Student: A histidine on one of the target's strands sits among phenylalanine, asparagine and isoleucine side chains from the binder. What are these proteins?

Tutor: The target is a lipocalin/cytosolic fatty-acid binding domain-containing protein from Cyprideis torosa, and its partner is a 71-residue minibinder. Every structure and binding verdict here comes from modelling, not measurement.

Student: I have the target as: MGSSQLQGTWKLHSSENFEDYLKATTTGYDFCAAGRSTKDHDAKAELTITEKDGEWTILMQKKGDRHELKFRIGEEFQEVNPVTGQGIQSIVTEEDGKLTQIQRGIGKNGEDATIVREIDSNGKLLVTLSVGDVTARRIYTVA

The starting binder, our first parent sequence, is: MSELALNPRARAYLERNFPGHARRYFEAVRRGDDETADEEFFDLVDLIGANGIPAGSLLDYLAEYRREMRQ

Computed backbone of the complex, before any changes:
């Protein structure tokens, strides 16, 4: 059973509280222009999760652009913020079919962020992002 | 000061890492196409945010650029 069920290509279905999450990881963001309803979120990125020989890849693609994360479970790694060029210290662990990612110190008050990726009871990919007392949920369906 | 003081570092990273969205966003803003600019903006939020990357400085930059270009 494990985390192998996360593998596949997933399409964003809904997003909840993501604006507040972004505000908690940044300074000075004014989200009033960003829209927050599921009706405003009609363009759908694809999230592809694969694992081979212990290396995980999480790939986001949309309209020819892409952003990719690669890691091995239990091994610390640096991500590069594609907007600022800053290194982000990260680690992913696995338990009960869930992948839990800790991103160190990305909260605006120096908090760590936690991203949990799991399959919910309806077979959908649930991504839960938390920093400080803010939690966002993004739900993906099989593409 | 009437012109936007653009953060050249953020723009350079955006153009390097998301060239399609960057091009379409800036072109839409230049021609006053708010609906397309919104679409490209939200696409970037999805691309960056899917992996939890803090994107606020990009979002601040794009919003500030767009506001300045309406003047």
């Amino acid at each position: 059973m494990g985390s192998s069920q996360l593998q596949g290509t997933w399409k964003l279905h809904s997003s909840e509280n993501f604006e507040d999450y972004l505000k908690a990881t940044t300074t000075g963001y004014d989200f009033c222009a960003a829209g927050r309803s599921t009706k405003d979120h009609d363009a759908k990125a694809e999230l592809t999760i694969t694992e081979k020989d212990g290396e995980w890849t999480i790939l986001m693609q949309k309209k020819g652009d892409r952003h990719e994360l690669k890691f091995r479970i239990g091994e610390e790694f640096q991500e590069v913020n594609p907007v600022t060029g800053q290194g982000i210290q990260s680690i992913v662990t696995e338990e009960d079919g869930k992948l839990t990612q800790i991103q160190r110190g990305i909260g605006k008050n120096g908090e760590d962020a936690t991203i949990v990726r799991e399959i919910d009871s309806n077979g959908k990919l649930l991504v839960t992002l938390s920093v400080g007392d803010v939690t966002a949920r993004r739900i993906y369906t099989v593409a | 000061m009437s012109e936007l003081a653009l953060n050249p570092r953020a723009r350079a990273y955006l153009e390097r890492n998301f060239p399609g969205h960057a091009r379409r966003y800036f072109e839409a803003v230049r021609r006053g196409d708010d609906e397309t600019a919104d679409e490209e903006f939200f696409d970037l939020v999805d691309l960056i945010g899917a992996n939890g990357i803090p994107a606020g400085s990009l979002l601040d930059y794009l919003a500030e650029y767009r506001r300045e270009m309406r003047q």

Binder Glu40, in helix 3, forms a salt bridge with target Lys63. Suppose Glu40→Ser is introduced. What happens to binding?

Tutor: It is predicted to weaken. No reliable pose emerges, but serine is short and neutral, so losing the charge pair is a plausible cause.

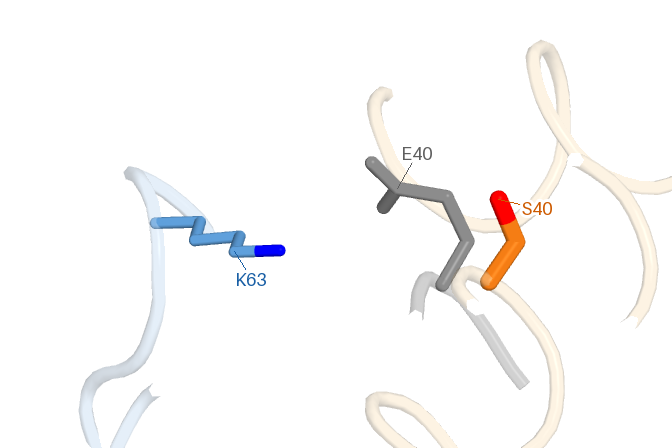
Glu40→Ser near target Lys63, with the old side chain gray, the new one orange and target residues blue. Dashes in these pictures mark polar contacts in a single prediction; only those that persist from model to model count as bonds in the text.

Student: Phe41 grazes target Tyr29, Asp43 pairs with target Lys62 and Lys63, and Ala55 has no steady partner. Would you expect Phe41→Leu + Asp43→Tyr + Ala55→Asn to destabilise the complex?

Tutor: Yes, it is likely destabilised. The pose is uncertain. Removing an acid beside the lysines may hurt, though no mutation is isolated.

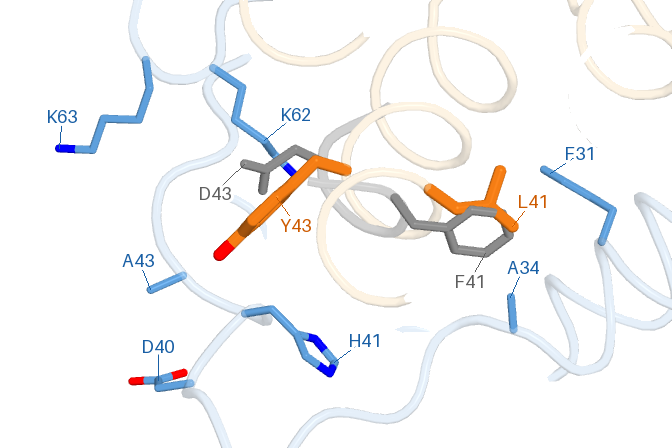
Asp43→Tyr and Phe41→Leu with target Phe31, His41, Lys62 and Lys63.

Student: Binder Phe18, in a loop, rests against target Asp65, His67 and Pro82. Is my colleague right that Phe18→His binds more poorly?

Tutor: The prediction agrees. There is no dependable pose, but a smaller, more polar ring may cover that patch less well.

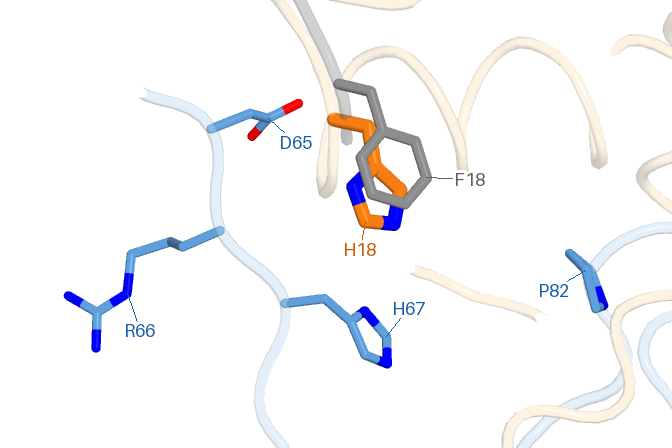
Phe18→His with target Asp65, His67 and Pro82.

Student: In the loop after helix 3, Gly52 skims target Gln103 and Ile115, while Ile53 meets target His67, Asn81 and Pro82. Leu58, in helix 4, touches target Val83. Does Gly52→Asn + Ile53→Val + Leu58→Trp bring stronger binding?

Tutor: No, predicted binding weakens. The binder shifts: Asn52 makes a backbone hydrogen bond to target Gln103 and Trp58 reaches target Pro82, but Val53 only brushes target His67. The gains may not repay the lost packing.

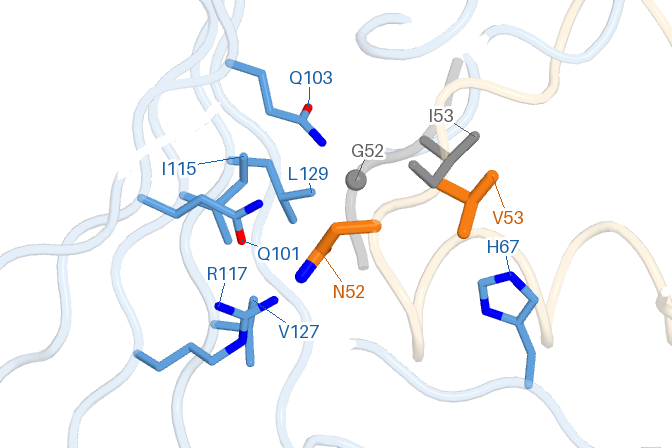
Gly52→Asn and Ile53→Val with target His67, Gln103 and Ile115.

Student: Beside Glu40 and Phe41, Phe42 lies against target Gly35. If the binder carries Glu40→Asp + Phe41→Leu + Phe42→Val, does binding strengthen?

Tutor: No, it is expected to weaken instead. In a shifted pose, Leu41 meets target Phe31 and Val42 meets target Arg36, while Asp40 loses the salt bridge. The shorter acid may lack reach, but the other mutations could also contribute.

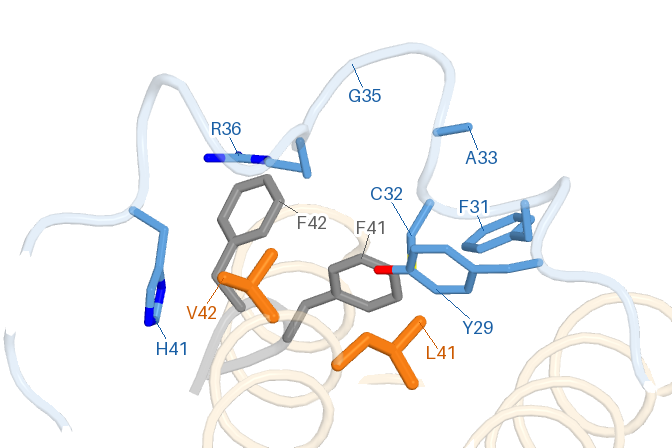
Phe42→Val and Phe41→Leu with target Phe31, Gly35 and Arg36.

Student: Arg9, in helix 1, grazes target Val83, and Arg24, in helix 2, sits against the like-charged target Lys63. After Arg9→Met + Arg24→Glu + Phe42→Tyr, does the binder attach better?

Tutor: No, the model has it attaching less well. Met9 contacts target Val83 and Thr84, Tyr42 hydrogen-bonds to the backbone of target Arg36 and Ser37, and Glu24 finds no steady partner. These contacts don't explain the decline.

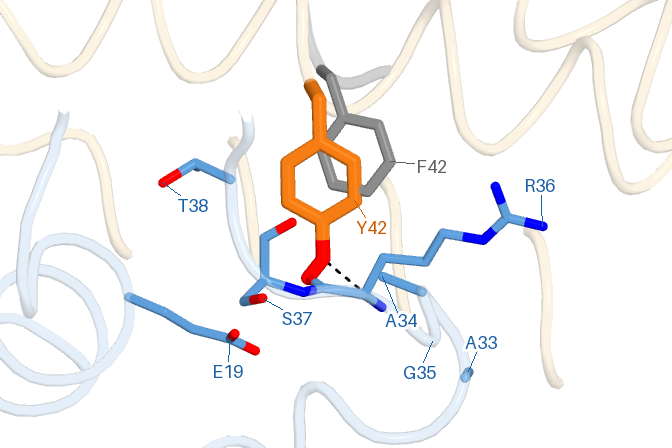
Phe42→Tyr with target Gly35, Arg36 and Ser37.

Student: Asn51, in the loop after helix 3, touches target His67 and makes a backbone hydrogen bond to target Gln103. Suppose we introduce Asn51→Val?

Tutor: Binding would probably weaken sharply. No trustworthy pose results; perhaps a branched side chain disfavors the turn this loop needs.

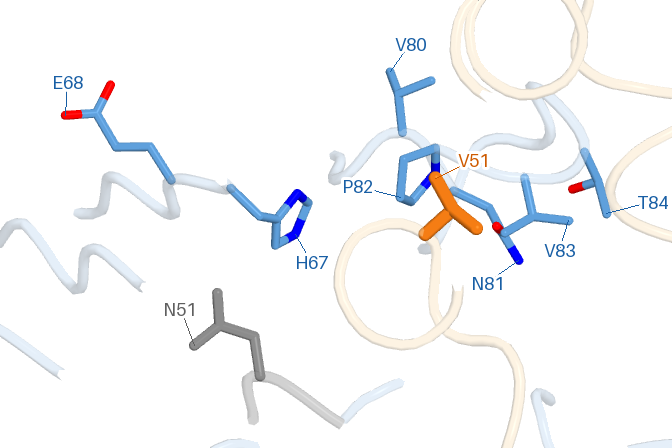
Asn51→Val overlaid on the parent's pose, near target His67, Asn81 and Pro82.

Student: Would Asn51→Ala, replacing that same asparagine, destabilise the complex?

Tutor: Yes, the predicted loss is large, and the pose is again uncertain. Branching alone therefore seems insufficient as an explanation; neither residue may hold the loop in a suitable shape.

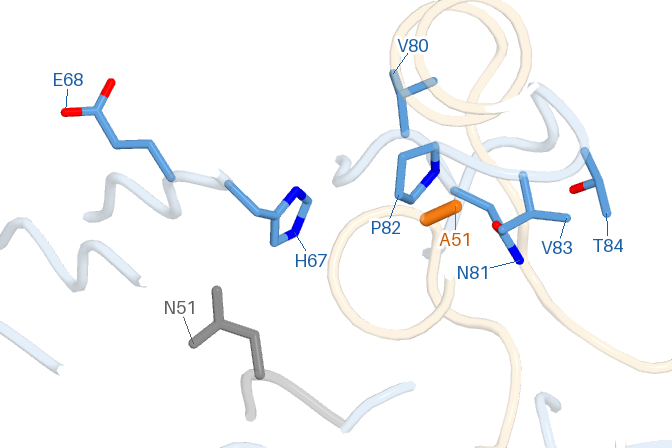
Asn51→Ala overlaid on the parent's pose, near target His67, Asn81 and Pro82.

Student: His21, in helix 2, lies against target Lys62 and Lys63 and hydrogen-bonds to target Asp65. Ala55 is free, and Leu58 touches target Val83. Does His21→Arg + Ala55→Glu + Leu58→Met bind more poorly, as my colleague thinks?

Tutor: Yes, far more poorly in the prediction, with no reliable pose. Arginine beside the lysines could be repelled, although this variant cannot assign blame.

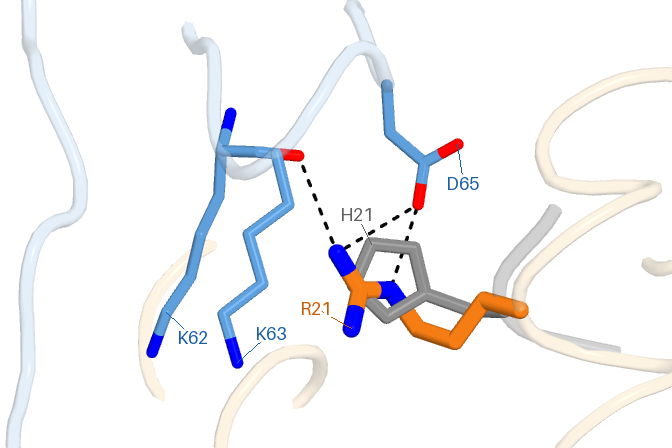
His21→Arg with target Lys62, Lys63 and Asp65.

Student: Phe41 only grazes target Tyr29. Does Phe41→Tyr give stronger binding?

Tutor: No, computed binding roughly matches the parent sequence, which we keep. Tyr41 just brushes target Phe31, so its hydroxyl seems to add little.

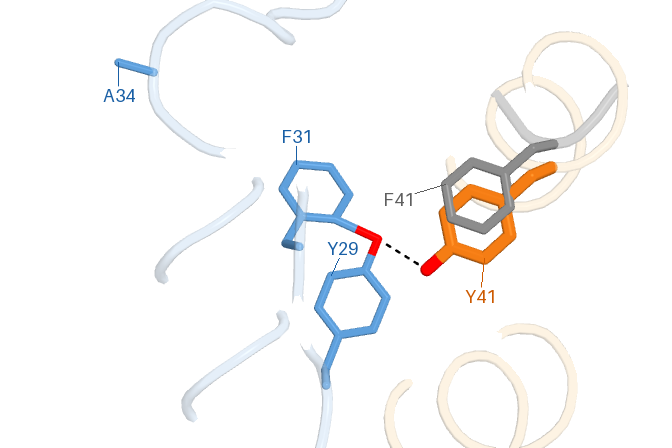
Phe41→Tyr with target Tyr29, Phe31 and Ala34.

Student: Back to Asn51, by target His67 and Gln103. If the binder carries Asn51→Pro, does binding strengthen?

Tutor: Yes, it is predicted to strengthen, and this becomes the parent sequence. Pro51 settles against target Met60, and binder Asn7 gains a hydrogen bond to the backbone of target Val83. Proline gives up asparagine's contacts, but its ring may fix a useful turn that valine and alanine cannot.

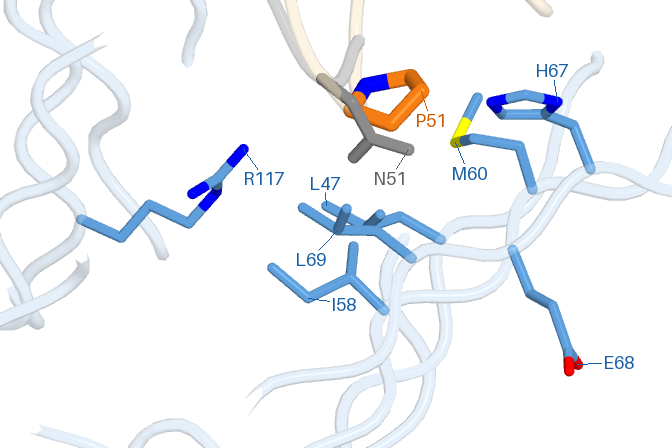
Asn51→Pro with target Met60, His67 and Leu69.

Student: Now Ile53 skims target Gln103, Pro54 touches target Glu79 and Ile88, and Gly56, in helix 4, has no steady partner. After Ile53→Pro + Pro54→Ala + Gly56→Leu, does the binder attach better?

Tutor: Yes, the model has it attaching better, so all three enter the parent sequence. Pro53 nestles against target Gln103, Ile106 and Ile115, Ala54 keeps target Glu79, and Leu56 reaches target Leu22. Binder Asp60 also hydrogen-bonds to target Thr26. Added nonpolar packing probably helps, though the credit cannot be divided.

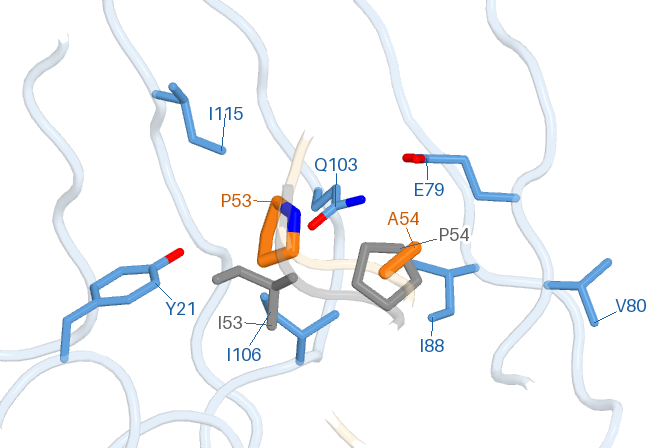
Ile53→Pro and Pro54→Ala with target Glu79, Ile88, Gln103, Ile106 and Ile115.

Student: Leu47, in helix 3, lies along target Met60, Gln61 and Lys62. Leu59 touches target Leu22 and Phe31, and Asp60 bonds to target Thr26. Suppose we introduce Leu47→Met + Leu59→Trp + Asp60→Asn?

Tutor: Binding would probably weaken greatly. Met47 stays on the same strand, but Trp59 trades target Phe31 for Thr27, and Asn60 loses the hydrogen bond. Binder Ala50 also loses its backbone bond to target Arg117, suggesting a disturbed fit across the site.

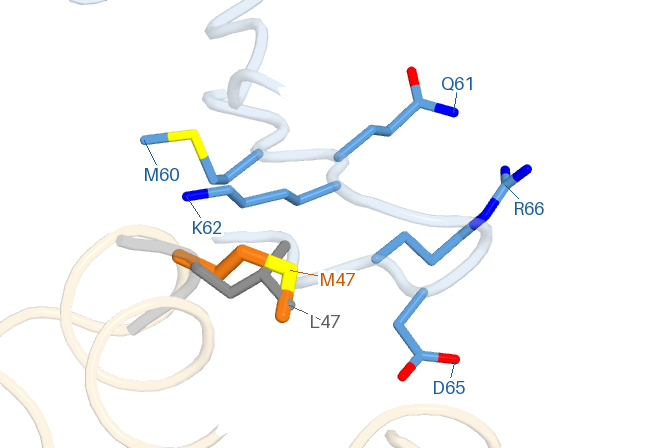
Leu47→Met with target Met60, Gln61, Lys62 and Asp65.

Student: Ala63, in helix 4, hardly reaches target Tyr29. Would you expect Ala63→Met to destabilise the complex?

Tutor: No, stability likely stays about the same, and the parent sequence stands. Met63 leans on target Tyr29, but the bond from Asp60 to target Thr26 disappears, perhaps cancelling the gain.

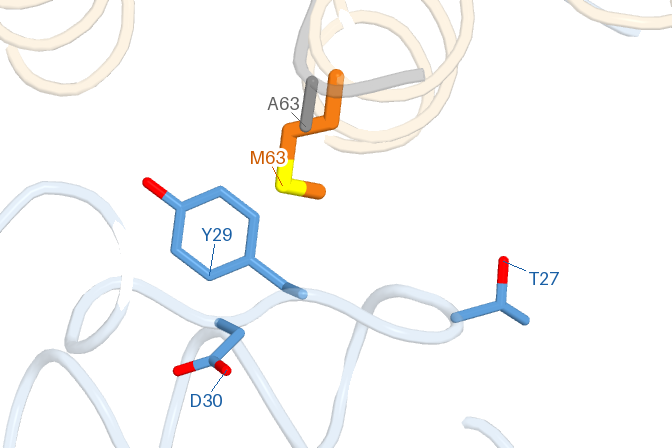
Ala63→Met with target Thr27, Tyr29 and Asp30.

Student: Gly49, late in helix 3, lightly touches target Phe18 and Leu129. My colleague thinks Gly49→Ala binds more poorly. Is that so?

Tutor: No, it is predicted to bind far more strongly and becomes the parent sequence. Ala49 itself only brushes target Phe18, but binder Tyr13 and Leu47 gain hydrogen bonds to target His67, and Phe42 reaches target His41. Alanine favors helices more than glycine does, so it may steady helix 3 and position its neighbors.

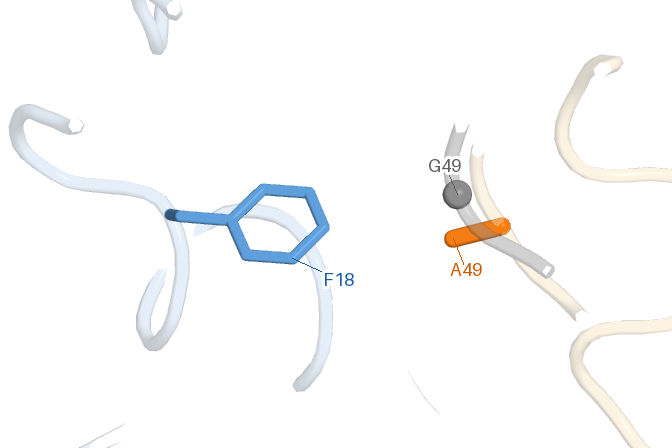
Gly49→Ala beside target Phe18.

Student: Leu58 now rests on target Pro82. Does Leu58→Trp alone bring stronger binding?

Tutor: No, predicted binding weakens markedly. Trp58 makes only glancing contact with target Pro82 and Val83. Glu40 regains its salt bridge to target Lys63, but Tyr13, Leu47 and Ile48 lose their hydrogen bonds to target His67. The bulky ring may unseat the binder, consistent with the earlier variant containing it.

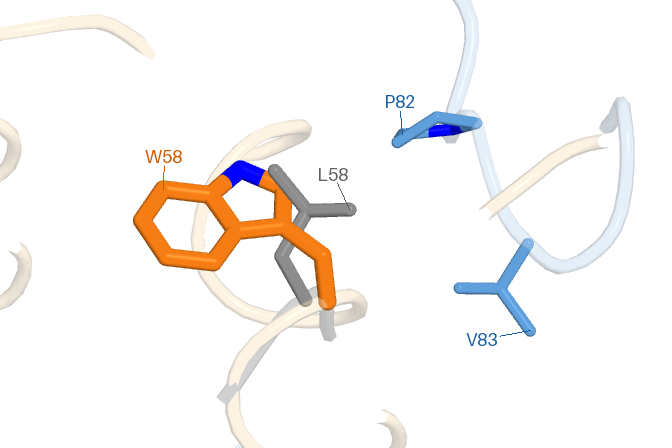
Leu58→Trp with target Pro82 and Val83.

Student: Which design is best overall?

Tutor: The one carrying Gly49→Ala + Asn51→Pro + Ile53→Pro + Pro54→Ala + Gly56→Leu, with a confidently modelled interface and far better predicted binding than the start: MSELALNPRARAYLERNFPGHARRYFEAVRRGDDETADEEFFDLVDLIAAPGPAALSLLDYLAEYRREMRQ

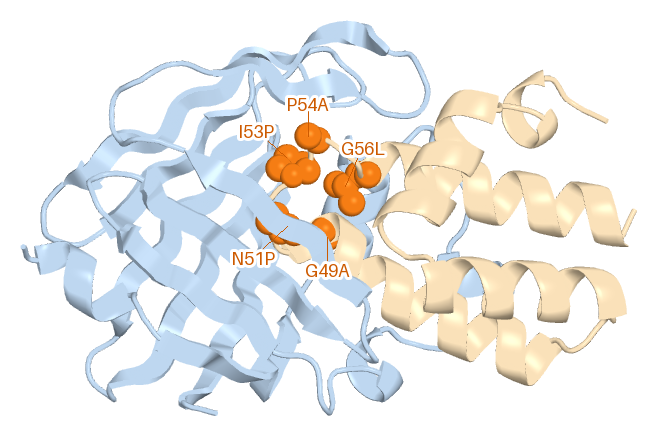
The final complex, with the target pale blue, the binder pale orange and side chains differing from the start as orange spheres.

Student: So what does this target want from a binder?

Tutor: The predictions favor acids at binder positions 43 and 46, facing target Lys62, Lys63 and Arg138, and His21 bonding to target Asp65, though none is tested alone. Around target His67, they favor phenylalanine at 18 and hydrogen bonds from Tyr13 and the end of helix 3.

The clearest single gains come from alanine at 49 and proline at 51, probably through backbone shape. Pro53, Ala54 and Leu56 are favored as a set, and leucines at 47, 58 and 59 supply nonpolar packing. Positions 41 and 63 tolerate tyrosine and methionine, respectively, without benefit.

The predictions argue against valine or alanine at 51, tryptophan at 58, histidine at 18 and, at least in the starting design, shortening Glu40.